Engineer: An arginine juts from a target helix toward the binder, in a site rich in positive charge. The target is an XRE family transcriptional regulator from Burkholderiales, possibly just one domain of it.

Target sequence: MRHSYEFISTAATDAAKRLGERIRTARKARQLTLTQLEHQCRIHRATLGRLEKGDPNVTFAVILSVLEALGELSELELILSRPEVPKHKRETPAIELDTDF

Starting binder: NPGPSKKEILEYYLNQLEDLKKQVSSADDKERAQEAMFIVDDAIQKADAGEEEGDEYFYYLNLFILSIIYYLYRRRKQ

Co-folded model of the target and the binder:
């Protein structure tokens, strides 16, 4: 049923490619080949390659395992970690400017 | 058995380079081994993706990697 309820936007695809490139950079910075990373995280080398190319169909478990193997699992804790803007300040200034005049 | 595939040959080179990296002592030689390992690993990744390089590119890659293996082999005696 994947084609029946899922579409990935161009923006999301581009973000996945950037994440894949960052994972590849982080892996190489640690002097790891994909073959070595395969042994470390027990994920098939072909799947790791797809992740690094930004294939959005890799599972979230693969991403978690790779980030853990690279020692970067804590990076997930930064997602959506910024303080939320209070609800009364989310409105556009244009509406408030009309009111203030 | 028609002989080893391009990917099987590249996997053999990767194993040889990894072993030579462990045997050489200088940081520069270890780095050279690692760089060659990345080049081979990238070629394996392309093969896994169905994007295998053609015979001409593979020929020159072979010559390059073998030259690095030979160089590192000579360097393991320090």
């Amino acid at each position: 049923m994947r084609h029946s309820y899922e579409f990935i936007s161009t923006a999301a695809t581009d973000a996945a490619k950037r994440l894949g490139e960052r994972i590849r950079t982080a892996r190489k910075a640690r002097q790891l080949t994909l073959t070595q990373l395969e042994h470390q995280c027990r994920i098939h080398r072909a799947t790791l390659g797809r992740l690094e190319k930004g294939d959005p169909n890799v599972t979230f478990a693969v991403i978690l395992s790779v980030l853990e193997a690279l020692g970067e699992l804590s990076e997930l804790e930064l997602i959506l970690s910024r303080p939320e803007v209070p609800k009364h300040k989310r409105e556009t200034p244009a509406i408030e400017l009309d009111t203030d005049f | 058995n028609p002989g080893p595939s391009k990917k099987e040959i590249l996997e053999y080179y990767l194993n040889q380079l990894e072993d030579l990296k462990k045997q050489v002592s200088s940081a520069d030689d270890k780095e050279r081994a690692q760089e060659a390992m990345f080049i081979v690993d990238d070629a394996i990744q392309k093969a896994d993706a169905g994007e295998e390089e053609g015979d001409e590119y593979f020929y020159y890659l072979n010559l390059f990697i073998l030259s690095i293996i030979y160089y590192l082999y000579r360097r393991r005696k320090q």

Analyst: That is the target's Arg45, whose basic neighbours include Arg24, Arg27, Lys28 and Lys53. The binder meets them mainly with its second helix. Every structure and outcome here is computed, not measured.

Engineer: The first step is D48A. The binder's Asp48 forms a salt bridge with the target's Arg45 and rests against Ala46.

Analyst: It ranks far worse than the start, with no reliable placement on the target. Alanine probably offers the arginine too little, having neither charge nor reach.

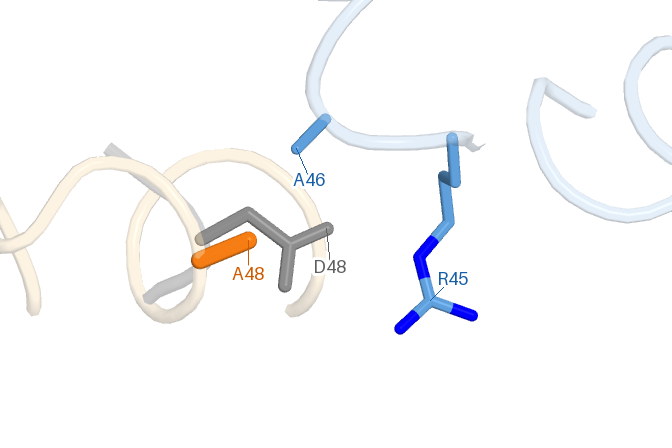
D48A overlaid on the earlier pose beside target Arg45 and Ala46, with the old side chain gray, the new one orange and target residues blue. Here and below, any dashes link polar atoms that lie close in one sampled model; the description keeps to bonds found in a majority of the models.

Engineer: What about Q34L? The binder's Gln34 lies against the target's Gln31 and hydrogen-bonds to its backbone.

Analyst: It is predicted to be neutral, so the start remains the incumbent, the best design so far. Leucine keeps the packing without the hydrogen bond, suggesting that bond is dispensable.

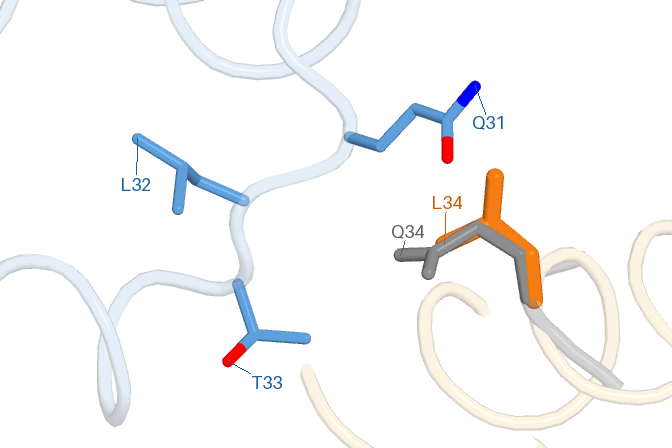
Q34L beside target Gln31, Leu32 and Thr33.

Engineer: D42W replaces an aspartate that pairs with the target's Arg24 and Lys28.

Analyst: That is expected to hurt badly, and the docking becomes uncertain. A bulky, uncharged ring likely suits those positive side chains poorly.

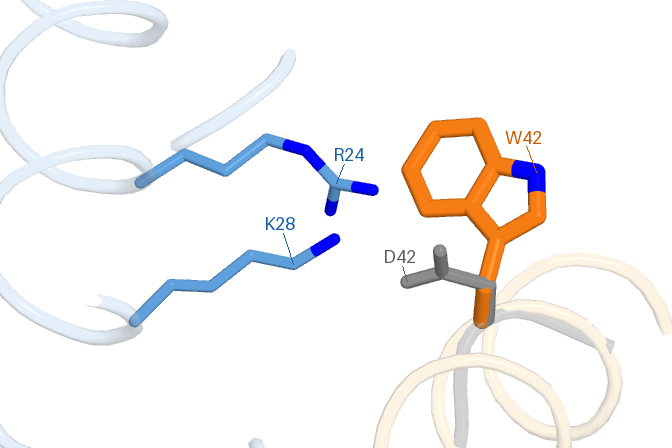
D42W overlaid on the earlier pose, with target Arg24 and Lys28.

Engineer: In K46A+Y57T, neither original residue has a steady hold on the target.

Analyst: The pair ranks better and becomes the incumbent. The new residues make no lasting contact either, so the interface doesn't explain the gain, and neither substitution can be credited alone.

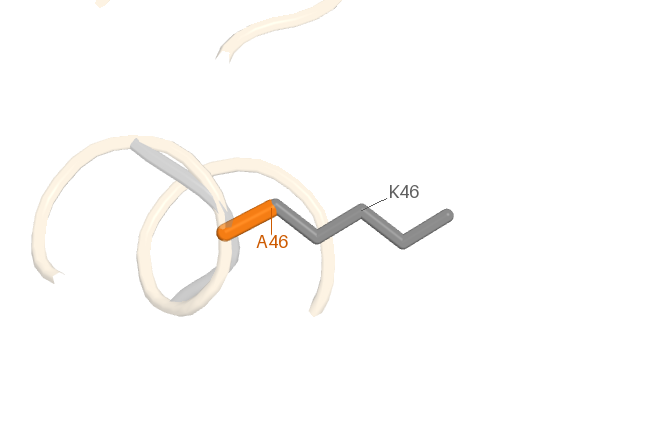
K46A, with no target residue near enough to draw.

Engineer: Then D41I. The binder's Asp41 pairs with the target's Arg27, touches Thr33 and Leu34, and hydrogen-bonds to the Leu34 backbone.

Analyst: It is expected to be a much weaker binder, with no trustworthy pose. Isoleucine's side chain can make neither the salt bridge nor the hydrogen bond, which probably explains it.

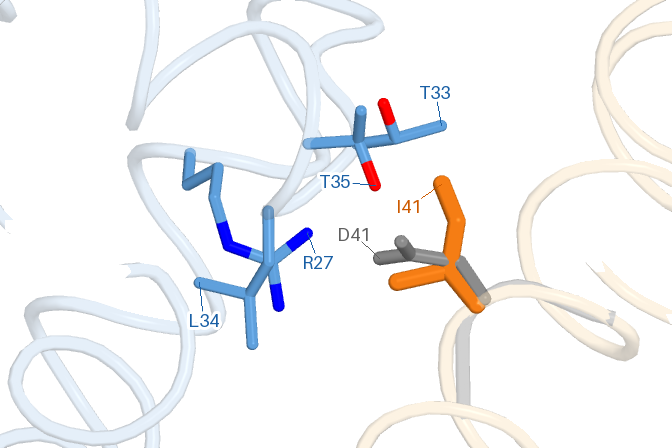
D41I overlaid on the earlier pose, with target Arg27, Thr33, Leu34 and Thr35.

Engineer: Q34N shortens the glutamine that contacts the target's Gln31. How does it fare?

Analyst: It ranks far worse, and the complex is no longer well defined. Since leucine is tolerated, packing may matter more here than an amide. Asparagine also favors helices less than either residue.

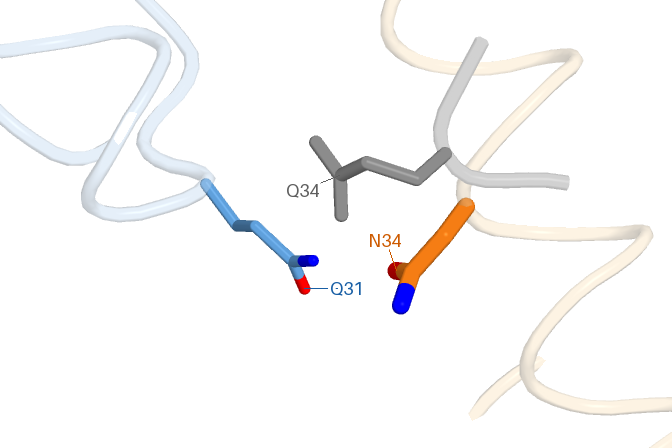
Q34N beside target Gln31.

Engineer: Next is F38A+A49E. The binder's Phe38 leans on the target's Lys28 and Gln31, while Ala49 only grazes Lys53.

Analyst: Together they are predicted to be strongly deleterious, leaving no dependable pose. Losing the ring's broad surface is a plausible cause, but the added glutamate could contribute.

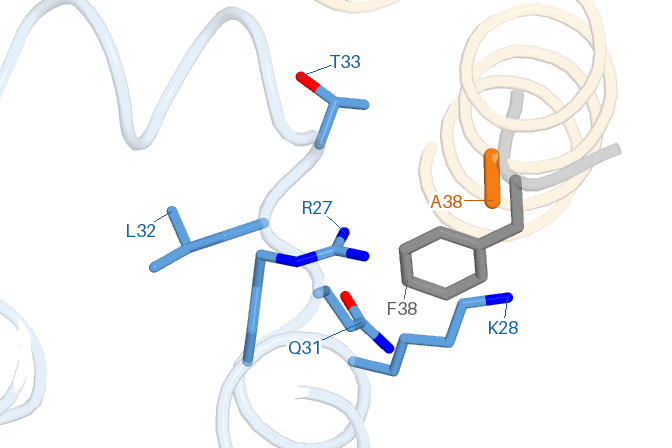
F38A with target Arg27, Lys28, Gln31, Leu32 and Thr33.

Engineer: D48Y revisits the aspartate that meets the target's Arg45 and Ala46.

Analyst: It outperforms the incumbent in silico and takes its place. Tyr48 lies against Arg45, which now forms a salt bridge with the binder's Asp41 and hydrogen-bonds to its backbone. The binder's Gln45 trades a hydrogen bond to Arg24 for one to the Arg45 backbone. Arg45 also loses its salt bridge with the binder's Glu11 and its unfavorable closeness to Lys7. Aromatic rings pair well with arginine, so position 48 apparently can engage it by charge or by surface, and alanine supplies neither.

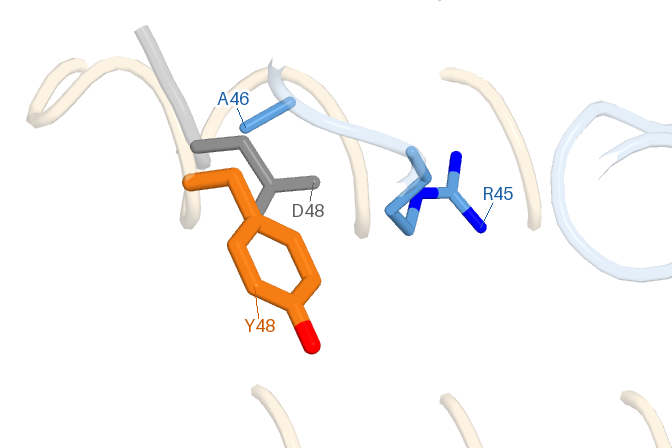
D48Y beside target Arg45 and Ala46.

Engineer: And M37Y, where the binder's methionine rests on the target's Thr33?

Analyst: It underperforms severely in silico, without a settled binding mode. A rigid ring may not fit where flexible methionine does.

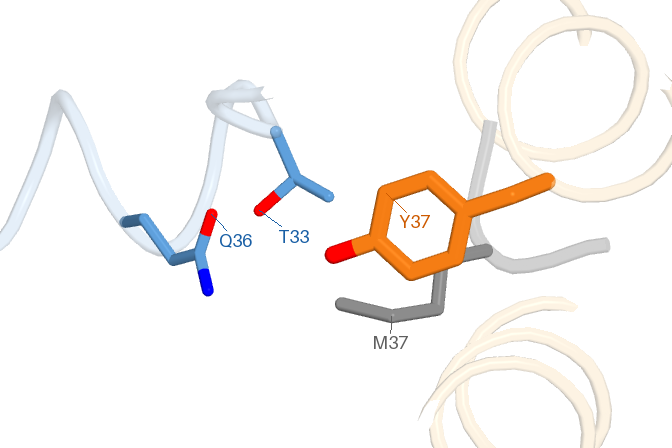
M37Y beside target Thr33 and Gln36.

Engineer: F38I+D42G changes the ring now touching the target's Lys28, Gln31 and Thr33, and the acid paired with Arg24 and Lys28.

Analyst: This ranks far worse, and the binder's position becomes doubtful. Lost aromatic surface, lost charge or a helix loosened by glycine could each be responsible.

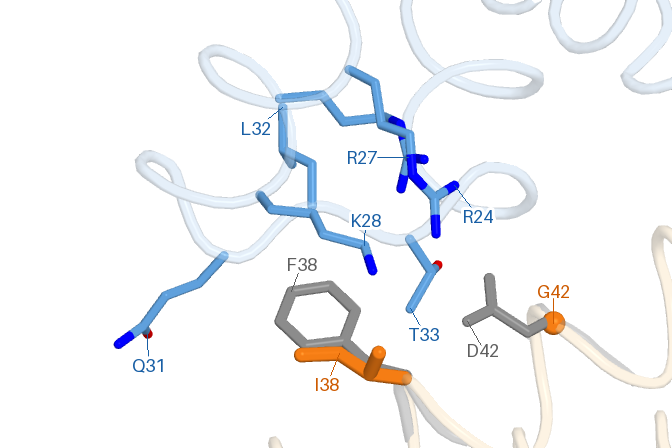
F38I+D42G overlaid on the earlier pose, with target Arg24, Arg27, Lys28, Gln31, Leu32 and Thr33.

Engineer: What of Q45D? The binder's Gln45 touches the target's Leu34 and hydrogen-bonds to Arg45, including its backbone.

Analyst: It is expected to help, and it becomes the incumbent. Asp45 keeps the Leu34 contact and forms a salt bridge with the target's Lys53, while the binder's Tyr48 gains contact with Ala46. The new charge pair likely outweighs the lost hydrogen bonds.

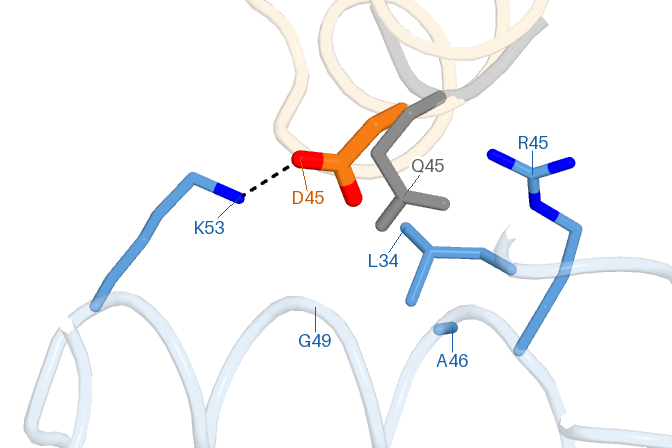
Q45D with target Leu34, Arg45, Ala46, Gly49 and Lys53.

Engineer: E53P alters a binder loop residue with no regular target contact.

Analyst: It ranks about the same and isn't kept. Proline also stays clear of the target, and the loop presumably accommodates its rigidity.

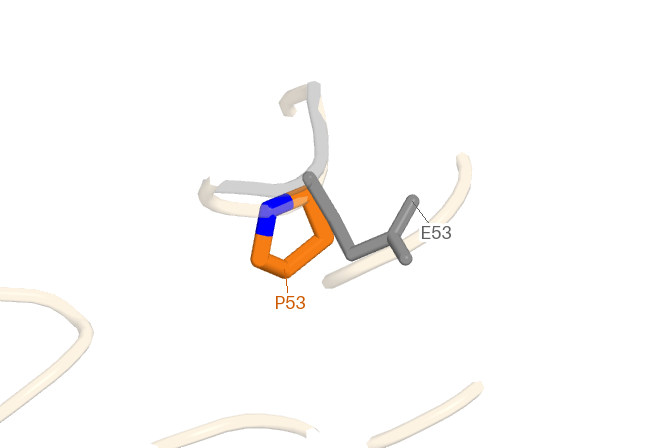
E53P, with no target residue near enough to draw.

Engineer: Consider F38T+A49D. The binder's Phe38 sits against the target's Lys28 and Gln31, and Ala49 just brushes Lys53.

Analyst: The combination is expected to hurt greatly, and no convincing pose emerges. Every variant lacking Phe38 fares badly, which suggests the ring matters, though each carries another substitution. An acid at 49 may itself be unwelcome.

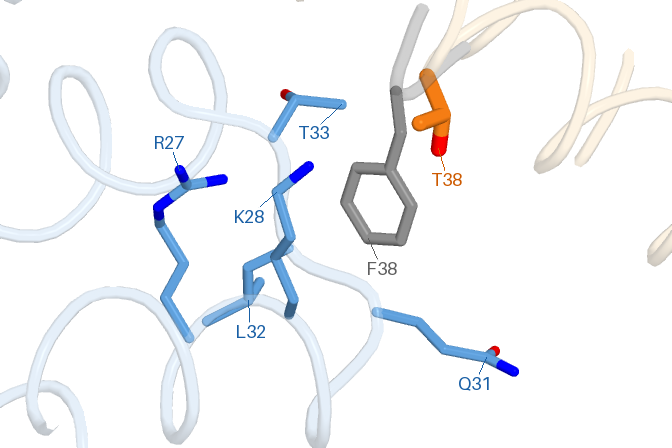
F38T with target Arg27, Lys28, Gln31, Leu32 and Thr33.

Engineer: Y60F removes a hydroxyl from the binder's third helix, at a residue with no persistent target contact.

Analyst: It is predicted to be neutral, so the incumbent stays. Phenylalanine doesn't engage the target either, and probably preserves the ring's role in the fold.

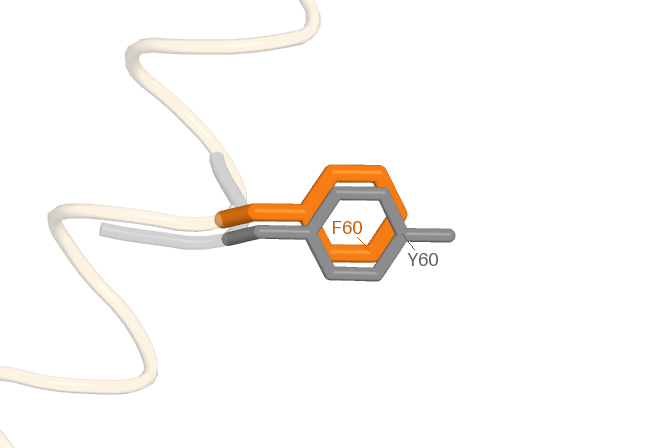
Y60F, with no target residue near enough to draw.

Engineer: How about E18Q+D41G? The binder's Glu18 hydrogen-bonds to the target's Gln36. Asp41 now links Arg27 and Arg45 while holding Thr33 and Leu34.

Analyst: It is expected to be a far weaker binder, and its placement is unreliable. Losing Asp41 is the likelier cause, given the isoleucine result, but E18Q is never tested alone.

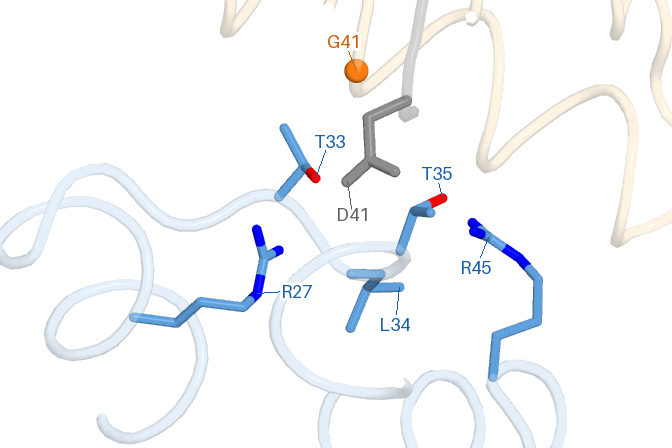
D41G with target Arg27, Thr33, Leu34, Thr35 and Arg45.

Engineer: I44F swaps the isoleucine that lies against the target's Arg45.

Analyst: It ranks far worse. Phenylalanine still touches Arg45, so the contacts don't explain the drop. Perhaps the larger ring crowds an arginine already flanked by the binder's Tyr48.

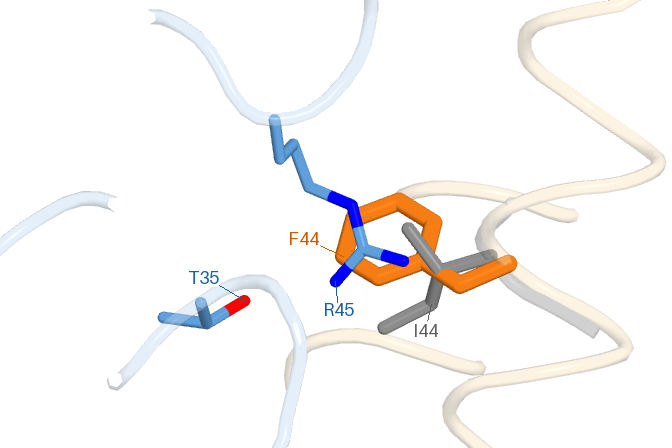
I44F beside target Thr35 and Arg45.

Engineer: D45N changes the binder aspartate that touches the target's Leu34 and pairs with Lys53.

Analyst: That is predicted to be highly deleterious. Asparagine keeps the Leu34 contact but loses the salt bridge. The binder's Asp41 lets go of Arg45 and hydrogen-bonds to the target's Thr35, and Tyr48 leaves Ala46. Aspartate beats both glutamine and the similarly sized asparagine, so its charge is probably what counts.

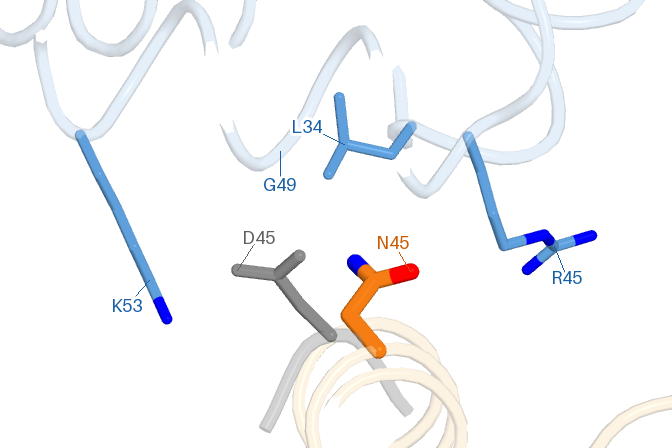
D45N with target Leu34, Arg45, Gly49 and Lys53.

Engineer: Which design comes out best overall?

Analyst: The one carrying K46A+Y57T+D48Y+Q45D. It ranks far better than the start, with a confidently predicted interface.

Final binder: NPGPSKKEILEYYLNQLEDLKKQVSSADDKERAQEAMFIVDDAIDAAYAGEEEGDETFYYLNLFILSIIYYLYRRRKQ

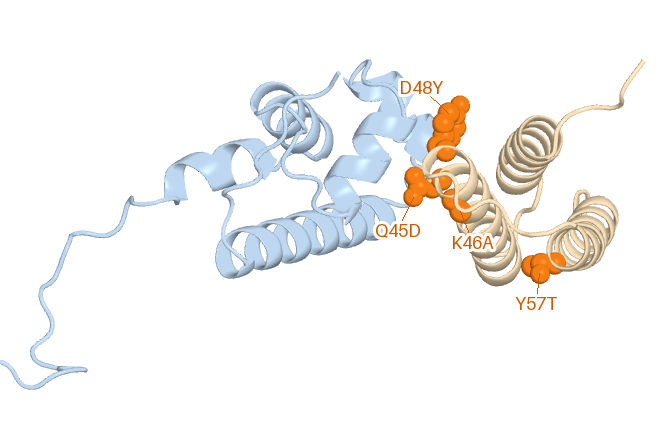
The final complex, with the target pale blue, the binder pale orange and side chains that differ from the start as orange spheres.

Engineer: So what does this target want from a binder?

Analyst: The predictions favor a helix presenting well-placed acids to the basic surface: Asp41 for the target's Arg27, Arg45 and Leu34 backbone, Asp42 for Arg24 and Lys28, and Asp45 for Lys53. Around the target's Arg45, they favor tyrosine at binder position 48 and isoleucine at 44. Along the target's loop from Gln31 to Thr33, they favor glutamine or leucine at 34, methionine at 37 and, less certainly, phenylalanine at 38.

They disfavor removing those acids, shrinking position 48 to alanine, putting asparagine at 34, or placing aromatic rings at 37, 42 or 44. Extra acid at 49 has no support either, though it appears only alongside the loss of Phe38.